# Redesigning a three-helix minibinder against a sulfur carrier protein

The target is the molybdopterin synthase sulfur carrier subunit from a candidate-phylum bacterium, and the binder is an 82-residue minibinder.

Target sequence: MNVNVYIPTPFRRATNNKDVVSLDAPDVRGLLDGLEARFEGLRGLVRNEQGEVHHHVNIYVNSEAIESLAGLATSLKDGDEVSIIPALAGGGPALAGGGTPSTRN

Starting binder sequence: DEEIIERILKNPKPRAFVKLYRIYDRIIAYLEELRERYERIRGRRPEEAERILEEIRRYERIYRFYYEVLLRMQELLREQRQ

Predicted starting complex, target first:
Amino acid sequence: MNVNVYIPTPFRRATNNKDVVSLDAPDVRGLLDGLEARFEGLRGLVRNEQGEVHHHVNIYVNSEAIESLAGLATSLKDGDEVSIIPALAGGGPALAGGGTPSTRN
Amino acid sequence: DEEIIERILKNPKPRAFVKLYRIYDRIIAYLEELRERYERIRGRRPEEAERILEEIRRYERIYRFYYEVLLRMQELLREQRQ
Repeated sequence: MNVNVYIPTPFRRATNNKDVVSLDAPDVRGLLDGLEARFEGLRGLVRNEQGEVHHHVNIYVNSEAIESLAGLATSLKDGDEVSIIPALAGGGPALAGGGTPSTRN
Repeated sequence: DEEIIERILKNPKPRAFVKLYRIYDRIIAYLEELRERYERIRGRRPEEAERILEEIRRYERIYRFYYEVLLRMQELLREQRQ
């Protein structure tokens, strides 16, 4: 099943700055396995060492959270769209590097 | 655009959250591009560098607006799952 995966900016350096990656996978677990095999820099970013999705990362299939579906076992079909979206922190816009350019990085 | 956002916040849906997040994420990418351009020219083209800083400040305000909306939606969607 060929699907499109949206890669948000926080993870995009690991995918060579690609915002969308196309992969063949039968389910979400296989999709994540394939992504991590293709892009070693993604290892540890979405899932922990036990293969569990981090609490601060949400996965959507056709805009539905996988927790409302079958989780990592959610089946995928040709043309499905998967989005990987980290949870927003409650402390403000620190992740975007807001502020003056000379002092943040 | 603000009227639409108010309606979305009254009945937040995962689809709306994903769409808004992708807009927000493009703003982040644009800000990163602006900061990289600023660093390349800051010592050589001070007038252009100042124009880039003005653009950065403008988009930082827009970024903060989307961030607050998304943060609120995230909380509301979590409450709906209880």

Every structure and every binding outcome described here was computed, not measured in a laboratory.

## 1. Variant I28L, R35L, E39Q

All three mutations lay on helix 2 of the binder. In the parent, here the starting design, Ile28 packed against the target's Thr9. Arg35 lay against the target's Gly97 and Pro101 and hydrogen-bonded to the backbone of Gly97, while Glu39 only grazed Pro101.

Predicted affinity was essentially unchanged, and the parent was kept. Leu28 still covered Thr9 and also reached the target's Leu95. Leu35 made only slight contact with Leu95, and Gln39 had no lasting partner. Leucine cannot replace arginine's hydrogen bond, but the added contact with Leu95 may have offset that loss.

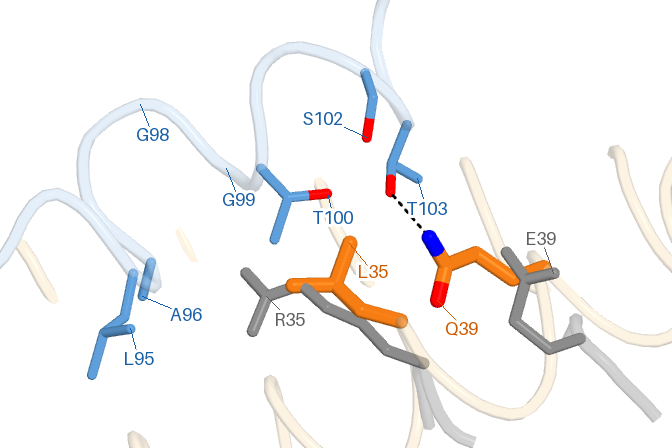
R35L and E39Q on the binder, with the old side chains in gray, the new ones in orange and target residues including Leu95, Gly99 and Thr100 in blue. Dashes in these pictures mark polar contacts in a single prediction; the discussion ignores those that don't recur across predictions.

## 2. Variant I56S, Y67F

Both mutations were on helix 3. Ile56 made marginal contact with the target's Pro101. Tyr67 was more engaged: its ring lay against the target's Leu88 and Gly92, and its side chain hydrogen-bonded to the backbone of Ala89 and Gly92.

The modelled interface was about as good as before, so the starting design remained the parent. Phe67 kept the packing on Leu88 and Gly92 without the hydrogen bonds, as expected for a ring lacking a hydroxyl. Ser56 touched nothing steadily, and the binder's Tyr38 lost its contact with Pro101. The retained aromatic packing probably helped to limit the cost.

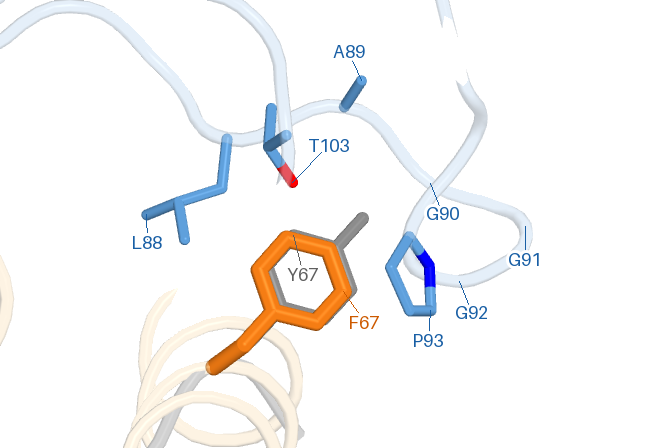
Y67F beside the target's Leu88, Ala89, Gly92 and Pro93.

## 3. Variant D25Y, Y38W

Asp25, on helix 2, was densely connected to the target. Its side chain hydrogen-bonded to Tyr6, to Thr9 and to the backbone of Thr9, and it formed a salt bridge with Arg12. Its own backbone also hydrogen-bonded to Thr9, and it packed against Tyr6, Pro8 and Thr9. Tyr38, further along the same helix, rested on the target's Pro101.

This variant was expected to be a far weaker binder, and the parent was retained. Tyr25 packed on Thr9 and Pro10, but all of Asp25's hydrogen bonds and its salt bridge were gone. Trp38 kept the contact with Pro101. A likely reason for the drop is the loss of negative charge opposite Arg12, although the two mutations were not tested apart.

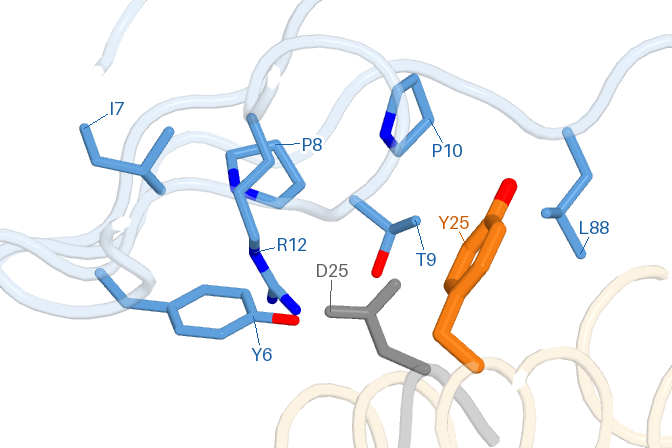
D25Y facing the target's Tyr6, Thr9, Pro10 and Arg12.

## 4. Variant R22K, L71Y

Arg22, on helix 2, packed against the target's Tyr6. Leu71, on helix 3, packed against the target's Leu88.

Predicted affinity increased clearly, and this variant became the new parent. Lys22 still covered Tyr6 and gained a hydrogen bond to the target's Ser83. Tyr71 stayed on Leu88 and extended onto Ala89 and Gly90. The binder also shifted in its modelled position, and Tyr38 no longer met Pro101. The larger aromatic side chain at 71 may have helped by covering more of the loop, but its share cannot be separated from that of Lys22.

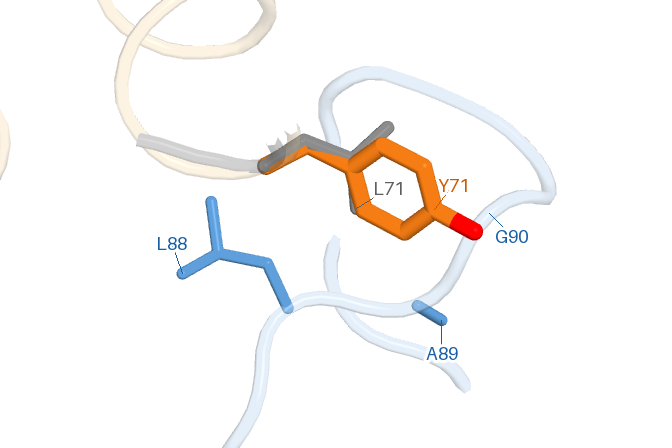
L71Y against the target's Leu88, Ala89 and Gly90.

## 5. Variant Y24H, R35E, Q74F

In the new parent, Tyr24 on helix 2 packed on the target's Leu88, while Arg35 had no steady partner. Gln74, on helix 3, lay against the target's Ala87 and Leu88 and hydrogen-bonded to the backbone of Leu88.

The prediction barely moved, and the parent was unchanged. His24 hydrogen-bonded to the backbone of the target's Asn105. Glu35 packed on Pro101 and formed a salt bridge with Arg104, a natural pairing of opposite charges. Phe74 packed on Asn58 and Ala87 but lost the hydrogen bond to Leu88. New polar contacts near the end of the target chain may have balanced the losses around Leu88.

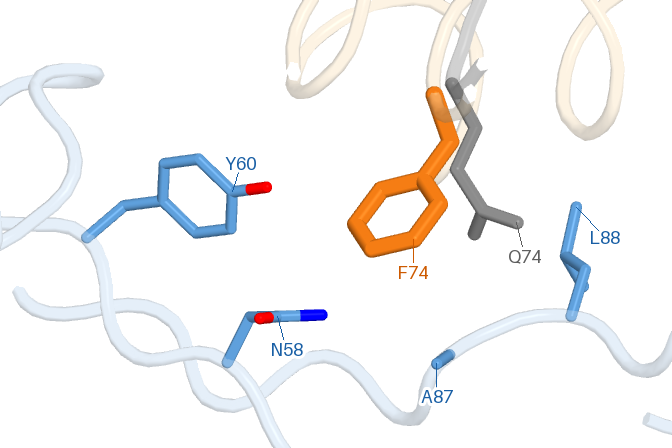
Q74F near the target's Asn58, Ala87 and Leu88.

## 6. Variant A29V, Y67H

Ala29, on helix 2, lightly brushed the target's Thr9 and Arg12. Tyr67, on helix 3, packed on Leu88, Gly92 and Pro93 of the target, and its side chain hydrogen-bonded to the backbone of Ala89.

This variant was predicted to bind about as well as the parent, which stayed in place. Val29 made the same light contacts as alanine. His67 kept Leu88, Pro93 and the hydrogen bond to Ala89, but not Gly92. Elsewhere, Lys22 lost its hydrogen bond to Ser83, and Asp25 lost the one made by its backbone. Histidine, being both aromatic and polar, could plausibly preserve much of tyrosine's role.

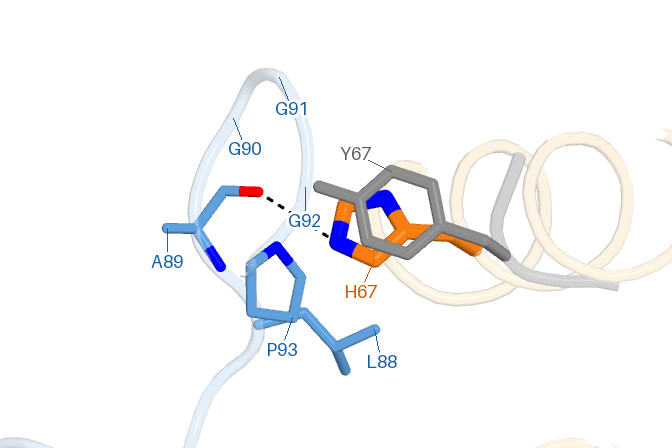
Y67H beside the target's Leu88, Ala89, Gly92 and Pro93.

## 7. Variant F17Y, E32K, Y71R

Phe17, on helix 2, packed on the target's Tyr60 and Leu88. Glu32, on the same helix, made faint contact with Thr9, Pro101 and Arg104. Tyr71, on helix 3, covered Leu88, Ala89 and Gly90.

The computed outcome was level with the parent, which was not replaced. Tyr17 kept Tyr60 but not Leu88, Lys32 sat near the like-charged Arg13 of the target, and Arg71 only skimmed Leu88. The binder shifted, and its Arg35 gained contacts with Gly99 and Pro101, including a hydrogen bond to the backbone of Gly99. Those gains may have made up for the reduced packing at 71.

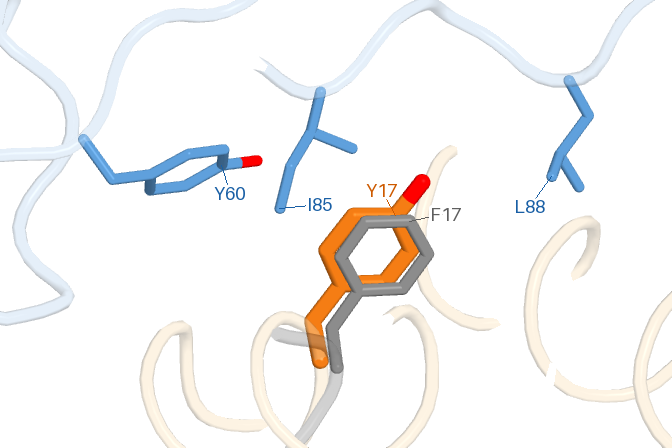
F17Y near the target's Tyr60, Ile85 and Leu88.

## 8. Variant F17Y, Y63F, R78K

Phe17 again began on the target's Tyr60 and Leu88. Tyr63, on helix 3, packed on the target's Pro93 and hydrogen-bonded to its backbone. Arg78, further along helix 3, scarcely met Ala87.

No meaningful change was predicted, and the parent carried on. Tyr17 made only glancing contacts with Tyr60, Ile85, Pro86 and Leu88. Phe63 kept its packing on Pro93 but, without a hydroxyl, not the hydrogen bond. Lys78 had no steady contact. The contacts alone would suggest some loss, so they do not fully explain the level result.

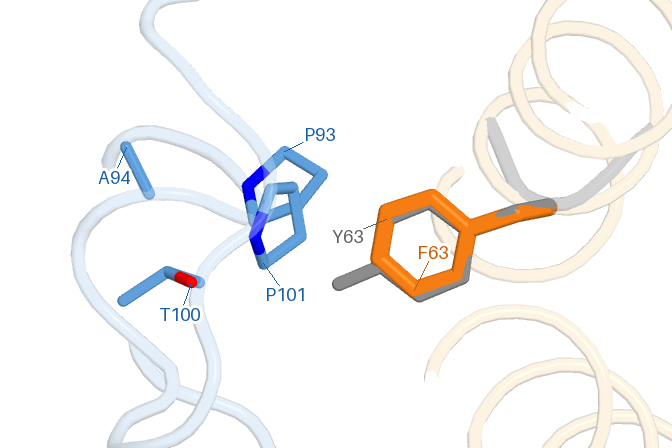
Y63F facing the target's Pro93, with Ala94, Thr100 and Pro101 nearby.

## 9. Variant F17Y, R35M, E36K

All three positions were on helix 2. Phe17 packed on the target's Tyr60 and Leu88, whereas neither Arg35 nor Glu36 had a lasting contact.

The modelled interface neither improved nor deteriorated noticeably, and the parent remained. Tyr17 held Tyr60 but lost Leu88. Met35 packed on the target's Leu95, which was also met by the binder's Ile28, Leu31 and Tyr63. Lys36 stayed free of the target. This new nonpolar cluster around Leu95 may have compensated for the weaker packing at 17.

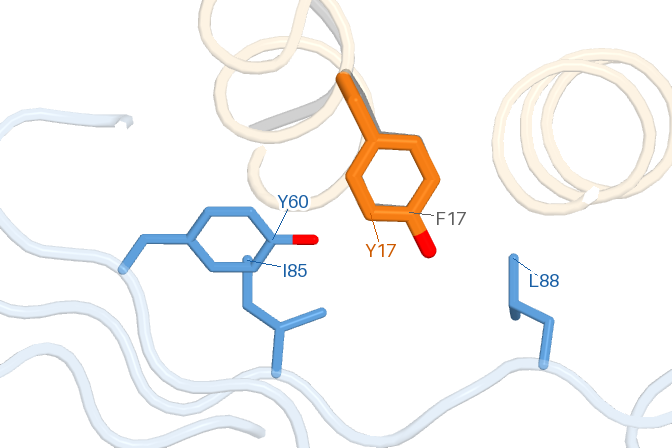
F17Y with the target's Tyr60, Ile85 and Leu88.

## 10. Variant V18I, K22A

On helix 2, Val18 packed on the target's Tyr60 and Ile85. One turn further along, Lys22 packed on Tyr6 and hydrogen-bonded to Ser83.

Predicted affinity decreased sharply, and the parent was kept. Ile18 retained both contacts and added Ser63, while Ala22 hardly reached Tyr6 and made no hydrogen bond. The binder also shifted, and Tyr63 exchanged its hydrogen bond to Pro93 for packing on Leu95. Alanine's short, uncharged side chain is the likelier source of the loss, though V18I was not tested alone.

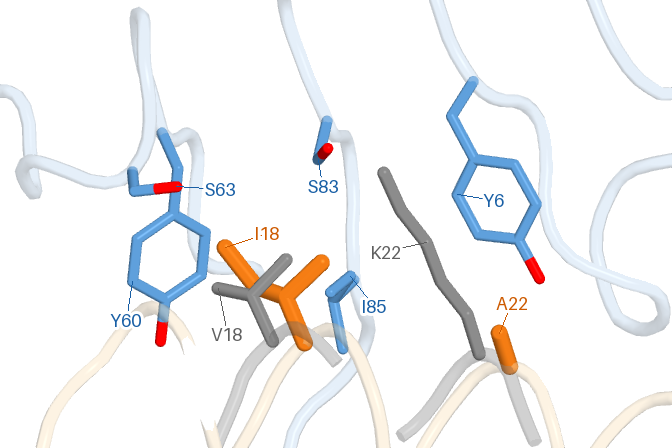
V18I and K22A among the target's Tyr6, Tyr60, Ser63, Ser83 and Ile85.

## 11. Variant D25G, R35K

Both mutations were on helix 2. Asp25 held its hydrogen bonds to Tyr6 and Thr9 and its salt bridge with the target's Arg12. Arg35 had no steady target contact.

The variant was expected to be a weaker binder, so the parent did not change. Gly25 had only traces of contact with Tyr6, Thr9 and Arg12. Lys35 packed on the target's Thr100 and hydrogen-bonded to it, and the binder's placement shifted. Glycine has no side chain with which to replace aspartate's interactions, and the new contact at 35 evidently did not make up the difference.

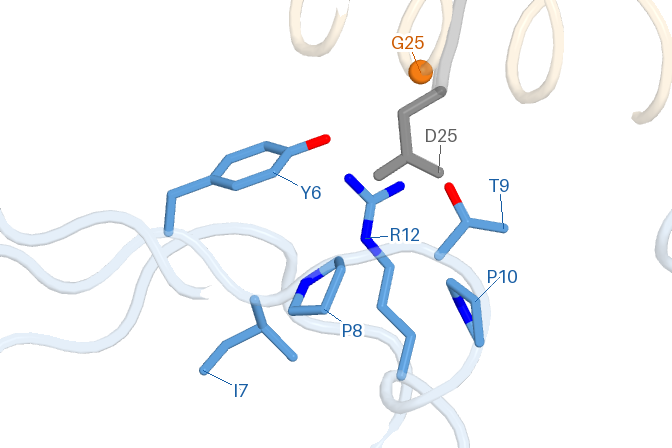
D25G opposite the target's Tyr6, Thr9 and Arg12.

## 12. Variant K22F, E32K

Lys22 packed on the target's Tyr6 and hydrogen-bonded to Ser83. Glu32, also on helix 2, lightly touched Thr9, Pro101 and Arg104.

The modelled interface deteriorated, and the parent was retained. Phe22 still packed on Tyr6 but made no hydrogen bond to Ser83, and Lys32 had no steady partner. The binder shifted as well. Losing a polar, charged side chain at 22 may have mattered more than keeping the packing, though E32K could have contributed.

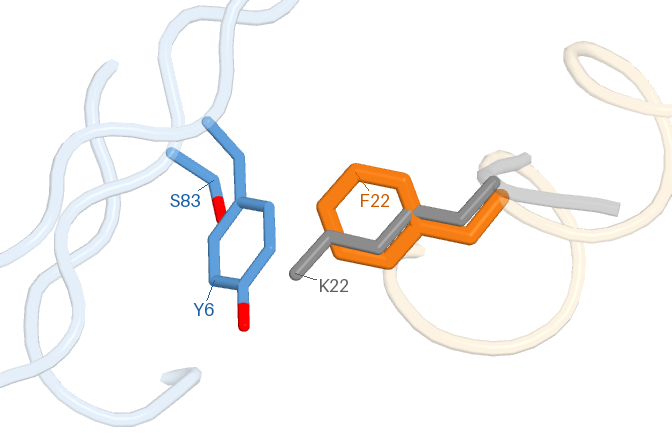
K22F between the target's Tyr6 and Ser83.

## 13. Variant E32R, Q74R, R81L

Glu32, on helix 2, touched the target only lightly. On helix 3, Gln74 packed on Ala87 and Leu88 and hydrogen-bonded to the backbone of Leu88, while Arg81 formed a salt bridge with the target's Glu67.

Predicted affinity held steady, leaving the parent in place. Arg32 packed on Thr9. Arg74 hydrogen-bonded to Asn58 and to the backbones of His56 and Pro86, and Leu81 packed on Glu67 without a salt bridge. The binder shifted, and Tyr63 and Tyr67 lost their hydrogen bonds. Arginine's longer polar side chain probably allowed position 74 to exchange one set of contacts for another.

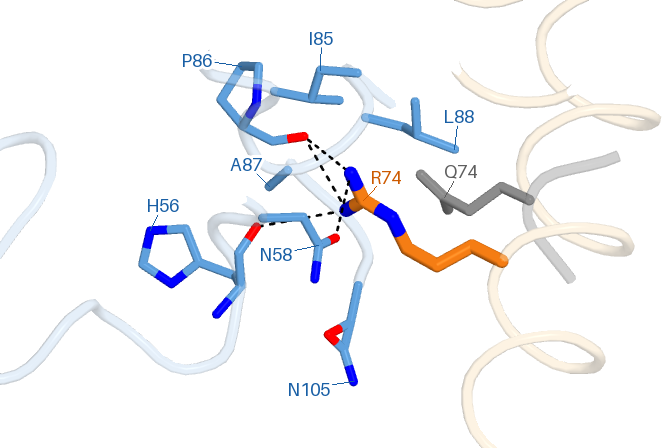
Q74R reaching toward the target's His56, Asn58 and Pro86, with Leu88 nearby.

## 14. Variant D25T, R64K, R81F

Asp25, on helix 2, again began with its hydrogen bonds to Tyr6 and Thr9 and its salt bridge to Arg12. On helix 3, Arg64 packed on the target's Pro93, and Arg81 paired with Glu67.

This was predicted to be a much weaker binder, and the parent stood. The model found no reliable placement for the variant, so its new contacts cannot be read. Threonine is polar but uncharged and cannot form aspartate's salt bridge, which may be part of the reason. The other two mutations also remain possible contributors.

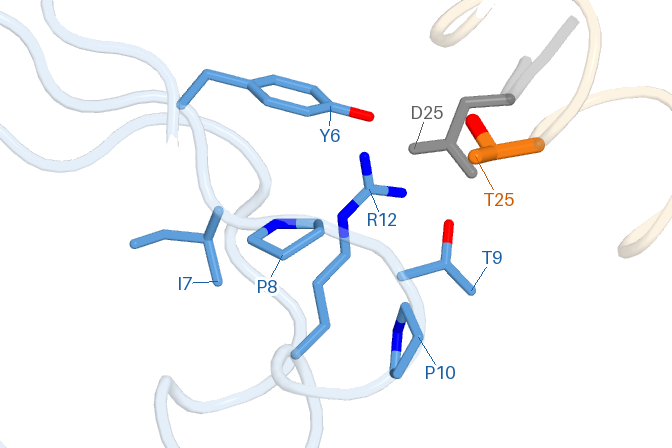
D25T near the target's Tyr6, Thr9 and Arg12.

## 15. Variant Y67F, L70A

Both mutations were on helix 3. Tyr67 packed on the target's Leu88, Gly92 and Pro93, and its side chain hydrogen-bonded to the backbone of Ala89. Leu70 packed on Leu88.

The modelled interface improved clearly, and this variant became the parent. Phe67 kept all three packing contacts but lost the hydrogen bond, while Ala70 barely met Leu88. Phe17 moved its packing from Leu88 to Ile85, and Tyr63 lost its hydrogen bond to Pro93. The listed contacts mostly shrank, so they do not explain the gain.

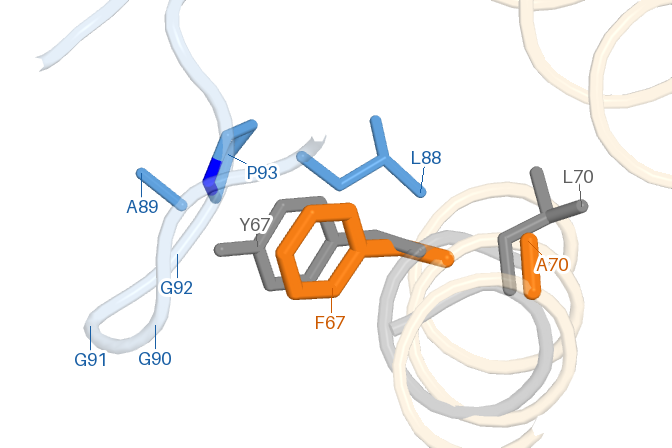
Y67F and L70A around the target's Leu88, Ala89, Gly92 and Pro93.

## 16. Variant Y63F, Q74R

In the updated parent, Tyr63 packed on the target's Pro93. Gln74 still packed on Ala87 and Leu88 and hydrogen-bonded to the backbone of Leu88. Both were on helix 3.

Predicted affinity decreased, and the parent was kept. Phe63 packed on Gly92 and Pro93, and Arg74 hydrogen-bonded to Asn58 and to the backbone of Pro86. The binder shifted, however, and Tyr71 lost Ala89 and Gly90 while Phe67 lost Gly92. That reduced packing on the loop is a plausible cause, but the pair does not show which mutation led to it.

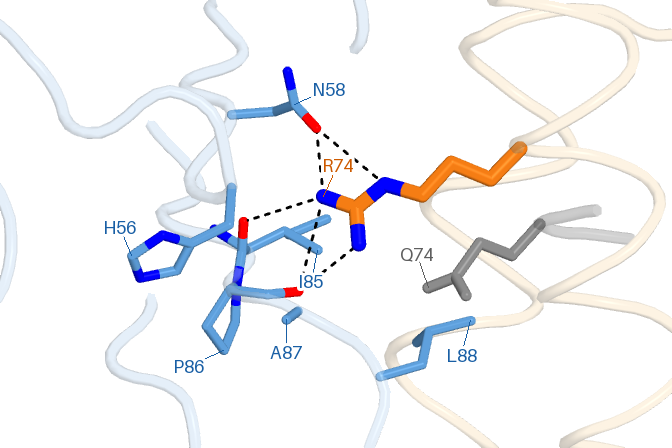
Q74R near the target's Asn58, Pro86, Ala87 and Leu88.

## 17. Variant D25N, Q74R

Asp25, on helix 2, supplied its hydrogen bonds and the salt bridge to Arg12. Gln74, on helix 3, held Ala87 and Leu88.

The variant was expected to bind far more weakly, and the parent was unchanged. No dependable placement emerged, so no new contacts can be described. Asparagine is close to aspartate in size but carries no charge, which suggests that the negative charge matters at 25. Q74R may have added to the loss.

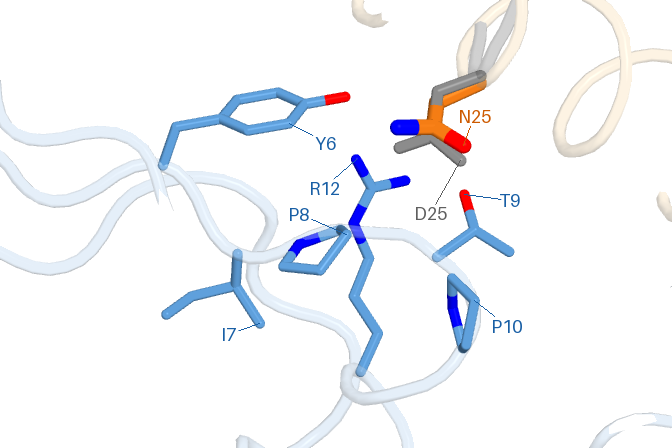
D25N laid onto the earlier design's pose, with the target's Tyr6, Thr9 and Arg12.

## 18. Variant D1S, I28Y, F67H

Asp1, in the loop at the start of the binder, had no steady target contact. Ile28, on helix 2, packed on the target's Thr9. Phe67, on helix 3, packed on Leu88, Gly92 and Pro93.

Predicted affinity increased clearly, and this variant became the parent. Ser1 remained without a contact, and Tyr28 still packed on Thr9. His67 gave up the steady packing of Phe67 but hydrogen-bonded through its side chain to the backbone of Ala89. Tyr21 also gained packing on Tyr6. The recovered polar contact at 67 may have helped, though the mutations were not separated.

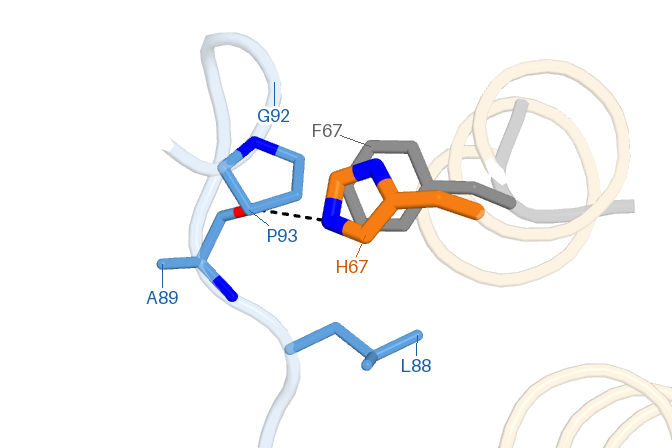
F67H beside the target's Leu88, Ala89, Gly92 and Pro93.

## 19. Variant E39N, E50R

Glu39, on helix 2, and Glu50, on helix 3, both lacked steady contact with the target.

The prediction was nearly identical to the parent's, and the parent was retained. Asn39 and Arg50 also made no lasting contact, although Arg64 elsewhere gained packing on Pro93. Changes at positions that do not engage the target would be expected to have little effect.

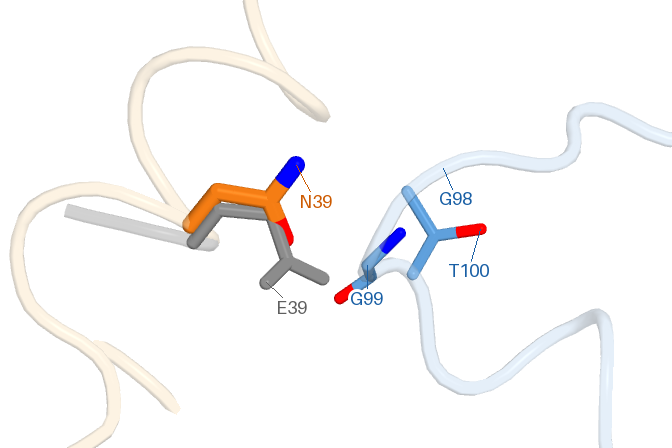
E39N near the target's Gly98, Gly99 and Thr100.

## The final design

The best design was the variant carrying D1S, I28Y and F67H on top of the earlier gains. Relative to the start, it contained D1S, R22K, I28Y, Y67H, L70A and L71Y, and its predicted affinity was far higher.

Final binder sequence: SEEIIERILKNPKPRAFVKLYKIYDRIYAYLEELRERYERIRGRRPEEAERILEEIRRYERIYRFYHEVAYRMQELLREQRQ

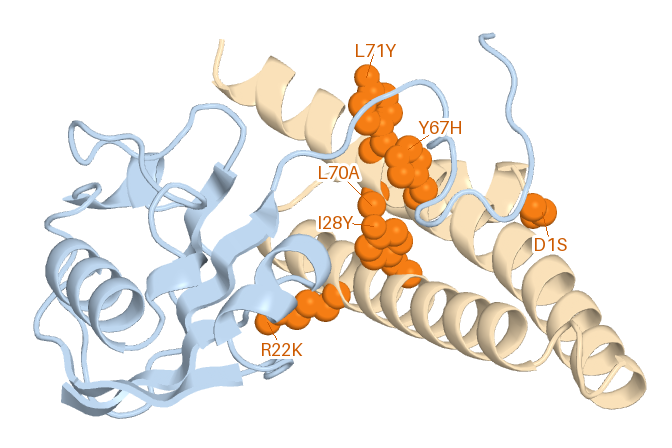
The whole final complex, with the target in pale blue, the binder in pale orange and the side chains that differ from the start as orange spheres.

## What this target wants from a binder

The predictions favor a negatively charged aspartate at position 25, facing the target's Tyr6, Thr9 and Arg12. Tyrosine, glycine, threonine and asparagine all accompanied losses there, most of them large. Each came with another mutation, but the pattern is the most consistent in the series.

At position 22, they favor lysine, which can pack on Tyr6 and hydrogen-bond to Ser83. Alanine and phenylalanine both coincided with weaker predictions, so packing alone appears insufficient. The hydrogen bond itself is less certain to be decisive, because it was once lost without a change in outcome.

Around the target's loop from Leu88 to Pro93, an aromatic residue at 71 is a reasonable choice, though arginine was tolerated in one combination. Position 67 accepted tyrosine, phenylalanine and histidine, with histidine in the final design. Alanine at 70 came with a gain that the contacts leave unexplained. Glutamine at 74 is a sound default: phenylalanine and arginine brought no gain there, and arginine twice accompanied a loss.

Nonpolar side chains at 17 and 18 suit the surface formed by Tyr60 and Ile85. Tyrosine at 17 was neutral in three combinations, so the extra hydroxyl offered no visible benefit. Tyrosine at 28 packs on Thr9 in the final design, but its own contribution was not isolated. Position 35 tolerated several kinds of side chain, and positions without target contact, such as 39, offered little leverage. Above all, the predictions advise against trading away Asp25 or Lys22 for extra packing elsewhere.